# A minibinder against a YbjN domain protein

A tyrosine on one of the target's helices, flanked by two phenylalanines from neighbouring strands, gave this site an aromatic corner. From there the surface ran across a sheet to a polar loop. The target was a YbjN domain-containing protein from Qipengyuania, and the binder was a helical protein of 85 residues.

Target sequence: MTNFGTAILVAGASLALSGASAMAQGSETIGTFSRSDLEVALGANDTKWEAHPDNNSINVIFSNGFHANAALMACEDSDILENCYGTSILATFAPPENASPADIAEAVSAYNYRQNFGRAYVDPEGTLSVRIYIISDGGITRENYRRQIELWSMSLEKLYGYFDSAE

Starting binder: MDRLFLISAVYKVDESQLKYLTEEEREIYRAARKAYKAYNSALFYSEEEKEKRFKKVKEAAKELIGVLIEKGVPGAEKYKEILND

Predicted complex (target, then binder):
Amino acid sequence: MTNFGTAILVAGASLALSGASAMAQGSETIGTFSRSDLEVALGANDTKWEAHPDNNSINVIFSNGFHANAALMACEDSDILENCYGTSILATFAPPENASPADIAEAVSAYNYRQNFGRAYVDPEGTLSVRIYIISDGGITRENYRRQIELWSMSLEKLYGYFDSAE
Amino acid sequence: MDRLFLISAVYKVDESQLKYLTEEEREIYRAARKAYKAYNSALFYSEEEKEKRFKKVKEAAKELIGVLIEKGVPGAEKYKEILND
Repeated sequence: MTNFGTAILVAGASLALSGASAMAQGSETIGTFSRSDLEVALGANDTKWEAHPDNNSINVIFSNGFHANAALMACEDSDILENCYGTSILATFAPPENASPADIAEAVSAYNYRQNFGRAYVDPEGTLSVRIYIISDGGITRENYRRQIELWSMSLEKLYGYFDSAE
Repeated sequence: MDRLFLISAVYKVDESQLKYLTEEEREIYRAARKAYKAYNSALFYSEEEKEKRFKKVKEAAKELIGVLIEKGVPGAEKYKEILND
């Protein structure tokens, strides 16, 4: 049996050292967001993404399969996406076909009451939306940034459970 | 074709560009976004429903990209391969 070298040397040295290094990098505080910071956080969450060809947004697929659009906000130089103070991520959905406007409003209220990481709403065109806005002001750790995005994406899984089960 | 690439085609037109479209073109855009939202919701249902809704996204994206290319919208040519299927 030759599994010792694989399990001990490679995993231990890389993962343990990487674990310590990742925690050190994750504990690093940043005061602004760059495009690279967002891309690294998305990659760390195993997210697939594609840049919009003409603007600053990124189309993403989270590991749970939900699609969203991410963009940096409040940038000192929006041409190069540097020194940005906000990150906005928006997922949009069609409500269940049989949901009345009242059913949708109740589901939105329930999401906002029960979930801690996002904001649900119906926009003026009737789109069921869930958004997170993350700021860097005062400093944010890279792990906190990554984690907020992760928790928000998981909260999307809960949305349809707030519609009436008569569905 | 990559689903992210096709969804990105639906999002090619942003709010700042809508004012340059005719009302008919805006309806094509709205139909594509509606198909996408329905597809994003399909994760709450079944794989069969997900595939059915994705087919609608593909059809809507092809119509949208065709219009944008004909109109000469910058960046639309990136998505021209969608028109071949």

The structures and binding outcomes described here all came from computation, and none was measured. Each mutant was built from the best design so far and compared with it. Substituted residues always belong to the binder, and the partners they touch belong to the target.

## The aromatic corner and the sheet edge

The first mutant changed serine 41 to leucine in helix 3, where the serine hydrogen-bonded to Tyr160 and the Ala94 backbone. Predicted binding was far weaker, and the complex could not be modelled reliably. Leucine can make neither bond and was probably too bulky for this spot.

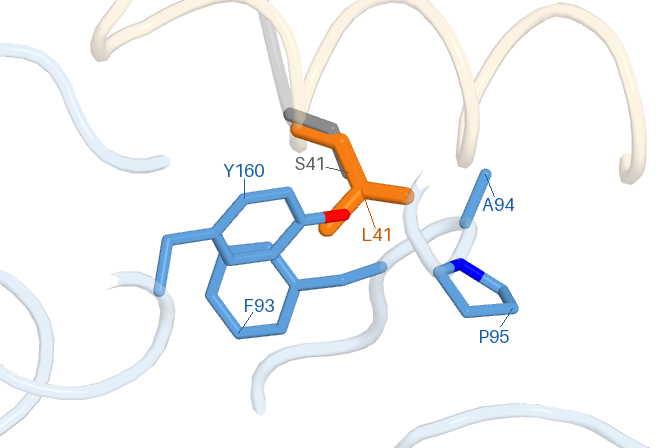
Serine 41 to leucine, overlaid on the earlier pose near Phe93, Ala94, Pro95 and Tyr160, with the old side chain gray, the new one orange and target residues blue. Dashes in these pictures mark polar contacts in a single prediction; a bond that most other predictions lack is treated as absent in the text.

Phenylalanine 5 to valine in helix 1 came with proline 74 to phenylalanine in helix 5. The original residues only grazed Glu50 and Asp54, respectively. Predicted affinity fell sharply. Val5 still brushed Glu50, Phe74 found no lasting partner, and the binder's Lys78 lost its salt bridge to Glu50. Either substitution might have disturbed how the helices sat.

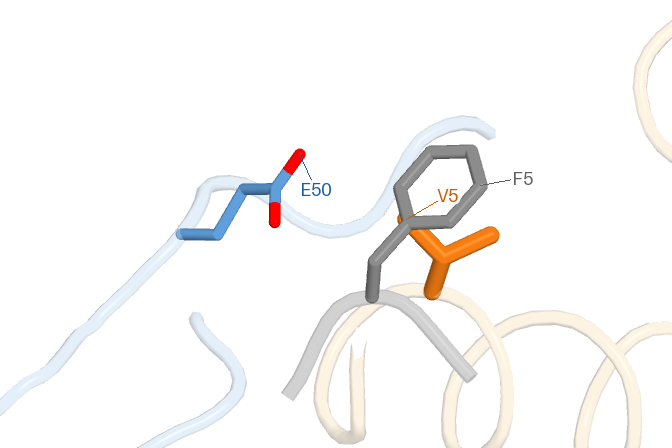
Phenylalanine 5 to valine, beside the target's Glu50.

Tyrosine 45 to aspartate replaced a loop residue that rested against Tyr160. The predicted loss was large, with no dependable placement of the binder. A short carboxylate was presumably a poor substitute for a ring covering an aromatic neighbour.

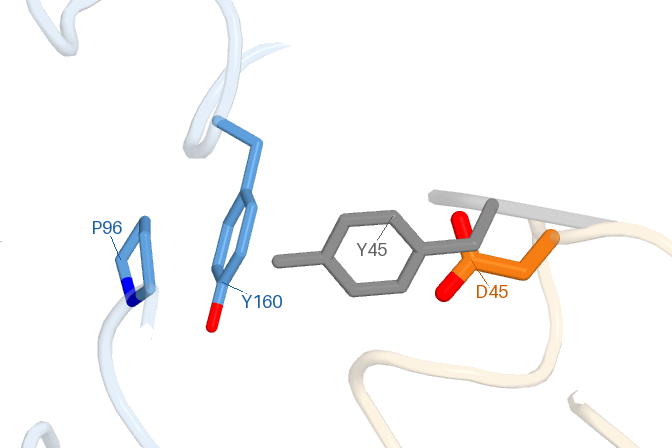
Tyrosine 45 to aspartate, overlaid on the earlier pose near Pro96 and Tyr160.

Lysine 37 to arginine altered a helix 3 residue that lay along Thr92, Phe93, Ala94 and Thr127, with a hydrogen bond to Thr127 and a backbone-to-backbone one to Ala94. Predicted affinity rose, and this became the best design so far. Arginine kept the packing and the backbone bond but lost the bond to Thr127. Its flat guanidinium may have covered the surface better, though the contacts did not explain the gain.

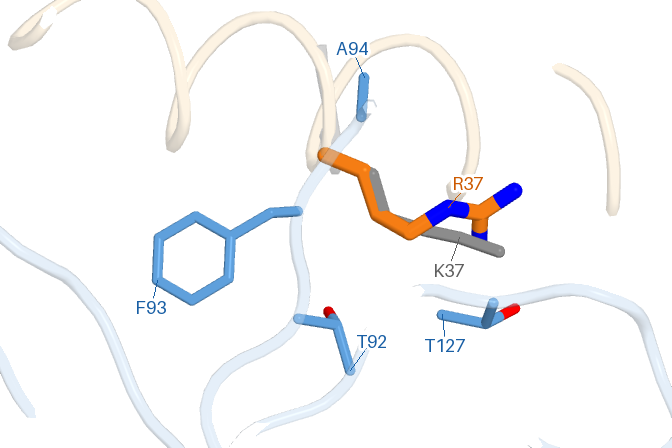
Lysine 37 to arginine, with Thr92, Phe93, Ala94 and Thr127.

## Helix 1 across the sheet and polar loop

Lysine 12 to phenylalanine changed a residue that touched Pro53, made a backbone hydrogen bond with His52 and formed a salt bridge with Asp54. The mutant was predicted to bind more weakly. Phe12 kept the first two contacts but not the bridge, and the binder's Tyr11 left Asn59. A rigid ring may have fitted this loop too poorly to make up for the lost charge.

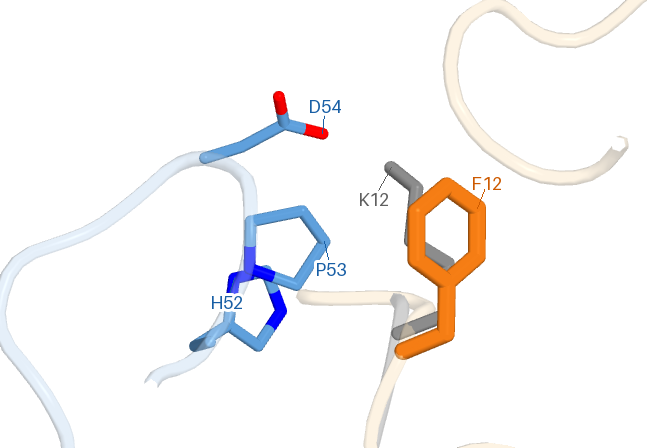
Lysine 12 to phenylalanine, with His52, Pro53 and Asp54.

Next came leucine 4 to alanine with arginine 37 to tryptophan. Leu4 nestled among Lys48, Trp49, Glu50, Asn59, Val60 and Ile61 on the sheet, while Arg37 lay beside Phe93 and Ala94. Predicted affinity was much lower, and no trustworthy pose emerged. Alanine might have left a gap, or tryptophan might have crowded its neighbours.

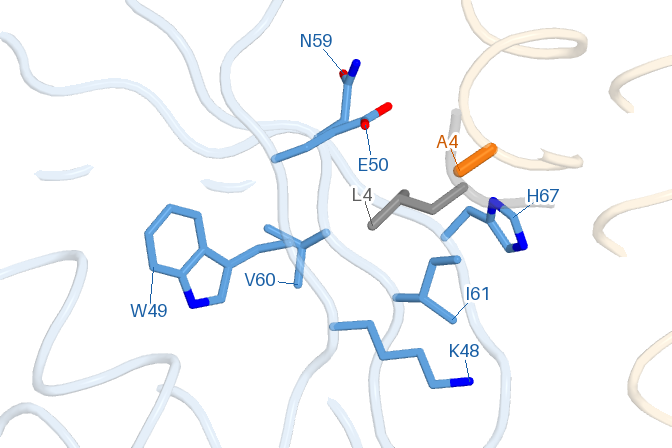
Leucine 4 to alanine, near Lys48, Trp49, Glu50, Asn59 and Ile61.

Leucine 4 to asparagine, at that same patch, was paired with serine 41 to asparagine, at the bonds to Ala94 and Tyr160. This gave a large predicted loss and left the binder's position uncertain. An amide offers less nonpolar surface than leucine and needs more room than serine, so either could have been responsible.

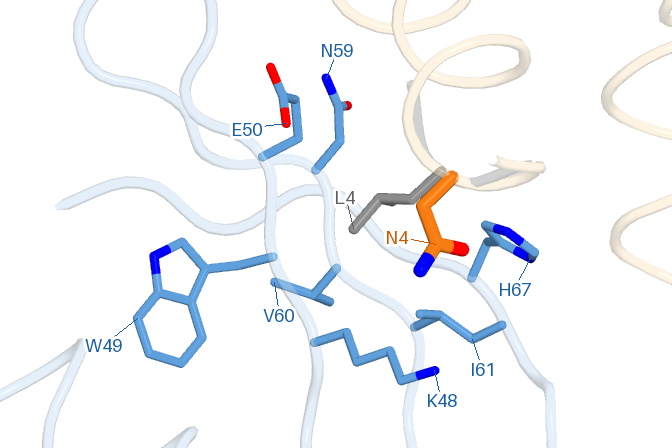
Leucine 4 to asparagine, overlaid on the earlier pose near Trp49, Glu50, Asn59 and Ile61.

Leucine 4 to glutamate accompanied leucine 43 to isoleucine, where the helix 3 leucine leaned on Gly65 and Phe66. Predicted binding was weaker. Ile43 kept both partners, but Glu4 retained only Ile61, perhaps repelled by Glu50. The binder's Asp2 and Phe5 reached Lys48, while Ser8 lost its hydrogen bond to Asn59 and Lys12 its salt bridge, suggesting that helix 1 had shifted.

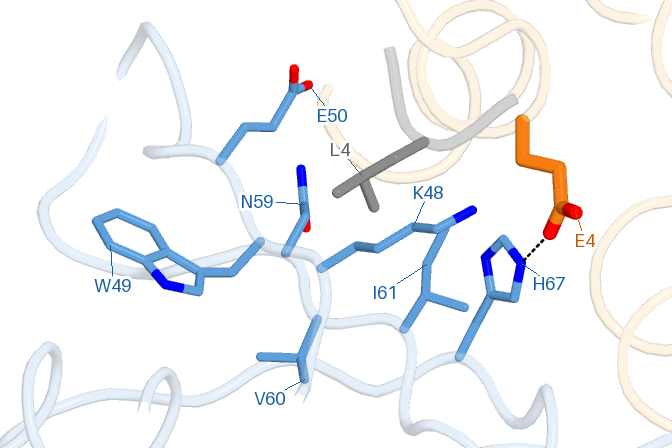
Leucine 4 to glutamate, with Lys48, Trp49, Glu50, Asn59 and Ile61.

## Around Pro53 and Asp54

Lysine 12 to glutamate and proline 74 to leucine both concerned Asp54, which the lysine paired with and the proline skimmed. Predicted affinity dropped steeply. Glu12 kept only a faint contact with His52, Leu74 had no consistent partner, and the binder's Tyr11 and Tyr79 lost contacts with the loop. Repulsion between Glu12 and Asp54 was plausible, though losing the proline may also have mattered.

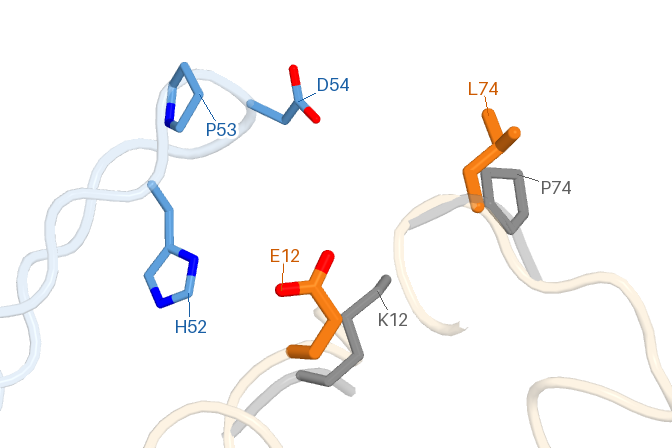
Lysine 12 to glutamate and proline 74 to leucine, with His52, Pro53 and Asp54.

Glutamine 17 to methionine in helix 2 came with glycine 75 to serine in helix 5. Both original residues lightly touched Asp54, and the glycine also Pro53. The pair brought a predicted gain and was carried forward. Met17 made no regular contact, whereas Ser75 settled against Pro53 and hydrogen-bonded to Asp54. The binder's Tyr36 also gained a bond to the His67 backbone. A hydroxyl beside a carboxylate was an attractive explanation, but the serine was never tested alone.

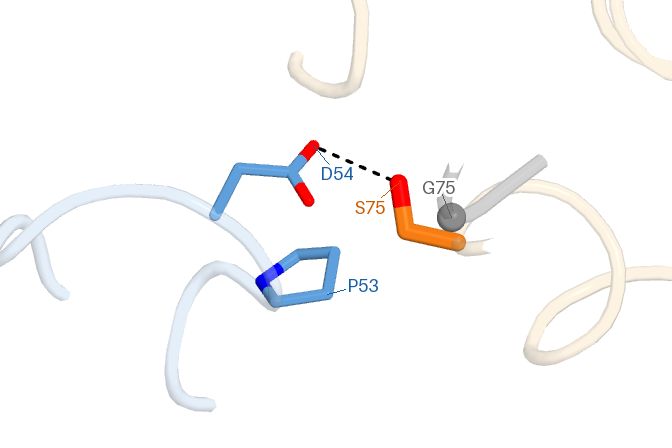
Glycine 75 to serine, with Pro53 and Asp54.

## Around Glu50 and Asn59

Leucine 4 to phenylalanine, on the sheet, was combined with aspartate 14 to glutamate, at a loop position hydrogen-bonded to Asn55. The mutant was predicted to bind far more weakly. Phe4 kept all of leucine's partners, and Glu14 kept its bond while also reaching His52 and Asp54. However, the binder's Ser8 came away from Glu50 and Asn59, so the larger side chains may have propped helix 1 off the sheet.

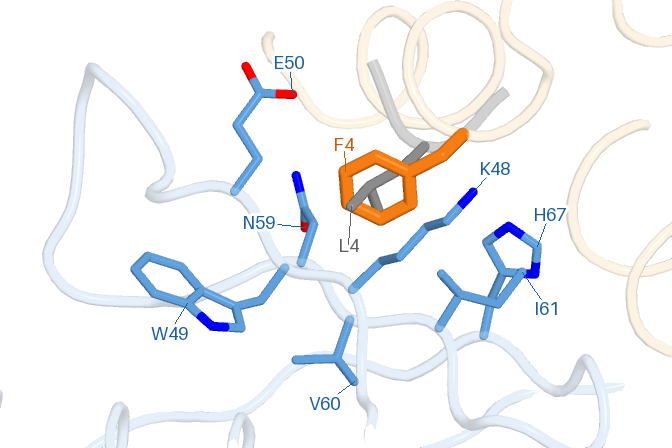
Leucine 4 to phenylalanine, with Lys48, Trp49, Glu50, Asn59 and Ile61.

Serine 8 to valine was made with lysine 78 to histidine. Ser8 touched Glu50 and hydrogen-bonded to Asn59, while Lys78 formed a salt bridge with Glu50, bonded to the Ala51 backbone and lay against Pro53. Predicted binding was much weaker. Val8 stayed in contact but had no hydroxyl for Asn59, and the shorter, largely neutral His78 lost hold of the target. Both changes probably eroded the same polar network.

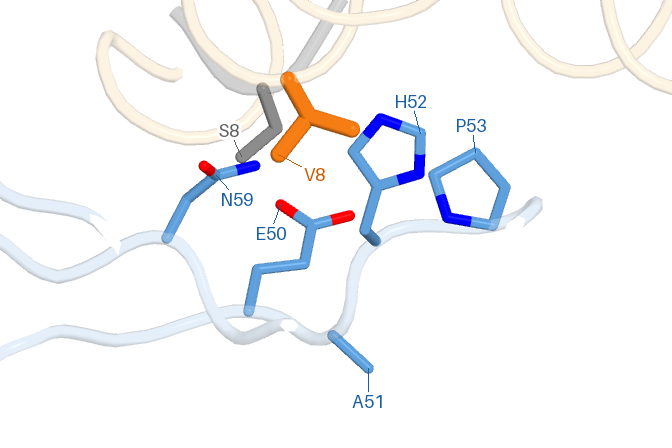
Serine 8 to valine, with Glu50, Ala51, His52, Pro53 and Asn59.

Phenylalanine 5 to tryptophan enlarged a residue that only just reached Glu50. Predicted affinity fell a long way. Trp5 was equally marginal, but the binder's Ser8 packed less well and Lys12 lost its salt bridge. The direct contacts did not explain the size of the loss, which may have reflected a displaced helix 1.

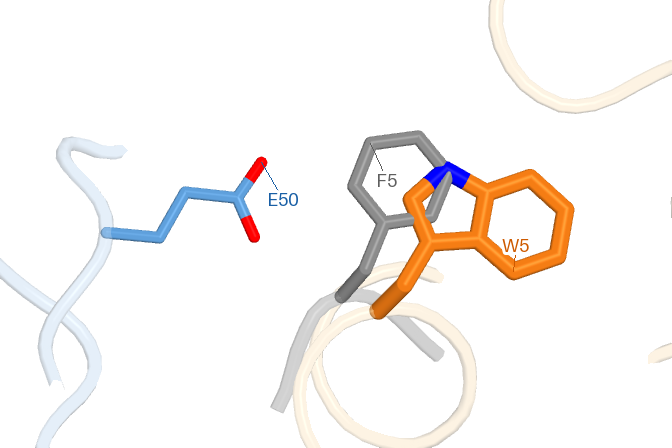
Phenylalanine 5 to tryptophan, beside Glu50.

Isoleucine 7 to glutamine and lysine 12 to glutamine replaced residues that met His67 and the His52 to Asp54 loop, respectively. A large predicted loss followed. Gln7 added hydrogen bonds to His67 and the Ala68 backbone, but Gln12 had no salt bridge, and the binder's Leu4 and Ser8 lost some packing. The new bonds may not have repaid the cost of burying an amide.

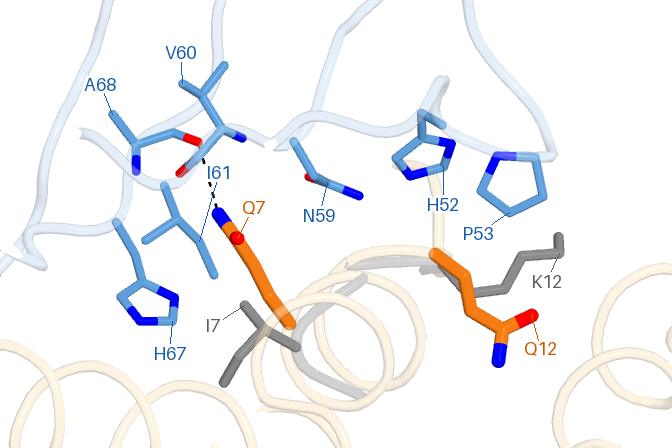
Isoleucine 7 to glutamine and lysine 12 to glutamine, with His52, Pro53, Asn59, His67 and Ala68.

Lysine 78 to arginine preserved the charge of the residue that engaged Glu50, Ala51 and Pro53. Predicted affinity was lower. Arg78 kept the salt bridge but lost the other two contacts, suggesting that lysine's compact tip fitted where a broad guanidinium did not.

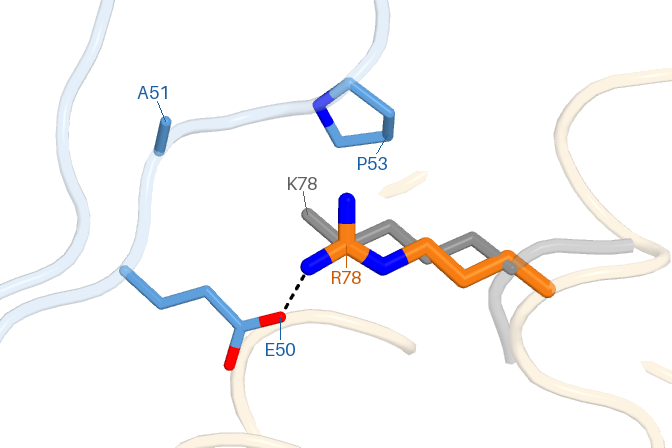
Lysine 78 to arginine, with Glu50, Ala51 and Pro53.

## The polar loop and the His67 strand

Lysine 12 to leucine, at the contact with His52, Pro53 and Asp54, came with leucine 43 to valine, over Gly65 and Phe66. Predicted binding was stronger, and both substitutions were kept. Leu12 retained His52 and Pro53, and Val43 retained both its partners. The salt bridge to Asp54 was thus dispensable here. Leucine may have suited the proline ring, or valine may have let helix 3 sit closer, but the contacts could not apportion the credit.

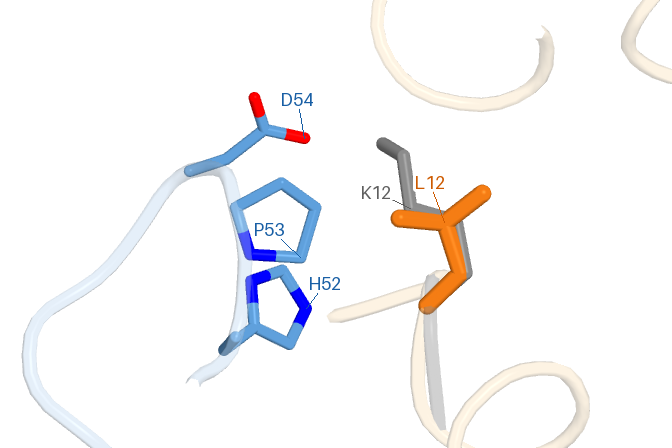
Lysine 12 to leucine, with His52, Pro53 and Asp54.

Aspartate 14 to proline was paired with tyrosine 36 to tryptophan. Asp14 hydrogen-bonded to Asn55, and Tyr36 rested on His67 and bonded to its backbone. Predicted affinity was far lower. Pro14 merely brushed Asp54, Trp36 kept the packing without the bond, and the binder's Lys78 lost its bond to Ala51. Losing these polar links probably loosened the fit.

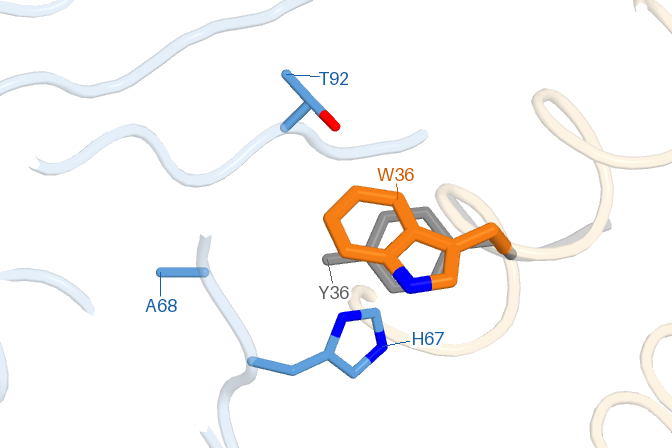
Tyrosine 36 to tryptophan, with His67, Ala68 and Thr92.

## What the site favored

The best design overall carried lysine 12 to leucine, glutamine 17 to methionine, lysine 37 to arginine, leucine 43 to valine and glycine 75 to serine. It was predicted to bind far more tightly than the starting design, with a confidently modelled interface.

Final binder: MDRLFLISAVYLVDESMLKYLTEEEREIYRAARKAYRAYNSAVFYSEEEKEKRFKKVKEAAKELIGVLIEKGVPSAEKYKEILND

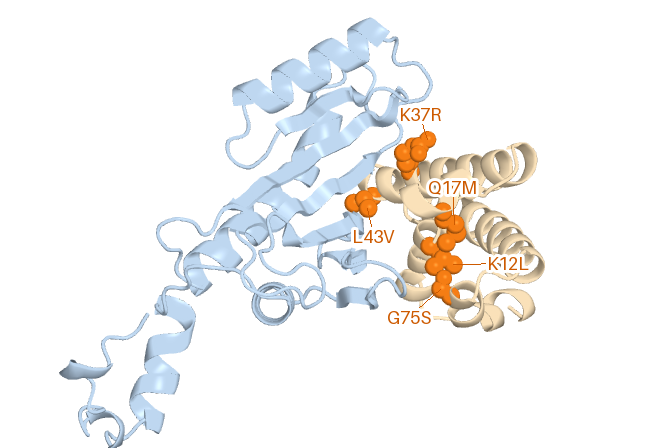
The final complex, with the target pale blue, the binder pale orange and side chains that differ from the start as orange spheres.

At the aromatic corner, the predictions favored a small hydroxyl at binder position 41, tyrosine at 45, arginine at 37 and a compact aliphatic residue at 43. The binder's Phe44, against Phe66, Phe93 and Tyr160, and Asn40, bonded to the His67 and Thr92 backbones, looked central but were never varied.

Across the sheet and loop, they favored aliphatic residues at binder positions 4, 7 and 12, and lysine at 78 for Glu50. The preferred polar partners were Ser8 for Asn59, Asp14 for Asn55, Tyr36 for His67 and Ser75 for Asp54. Apart from Lys78, these preferences rested on paired substitutions and were less certain.

The predictions argued against bulk at binder position 41, acids at 45 or facing the target's Glu50 and Asp54, and larger rings along helix 1. They also argued against disturbing the binder's Phe5 and possibly Pro74, although both hardly met the target.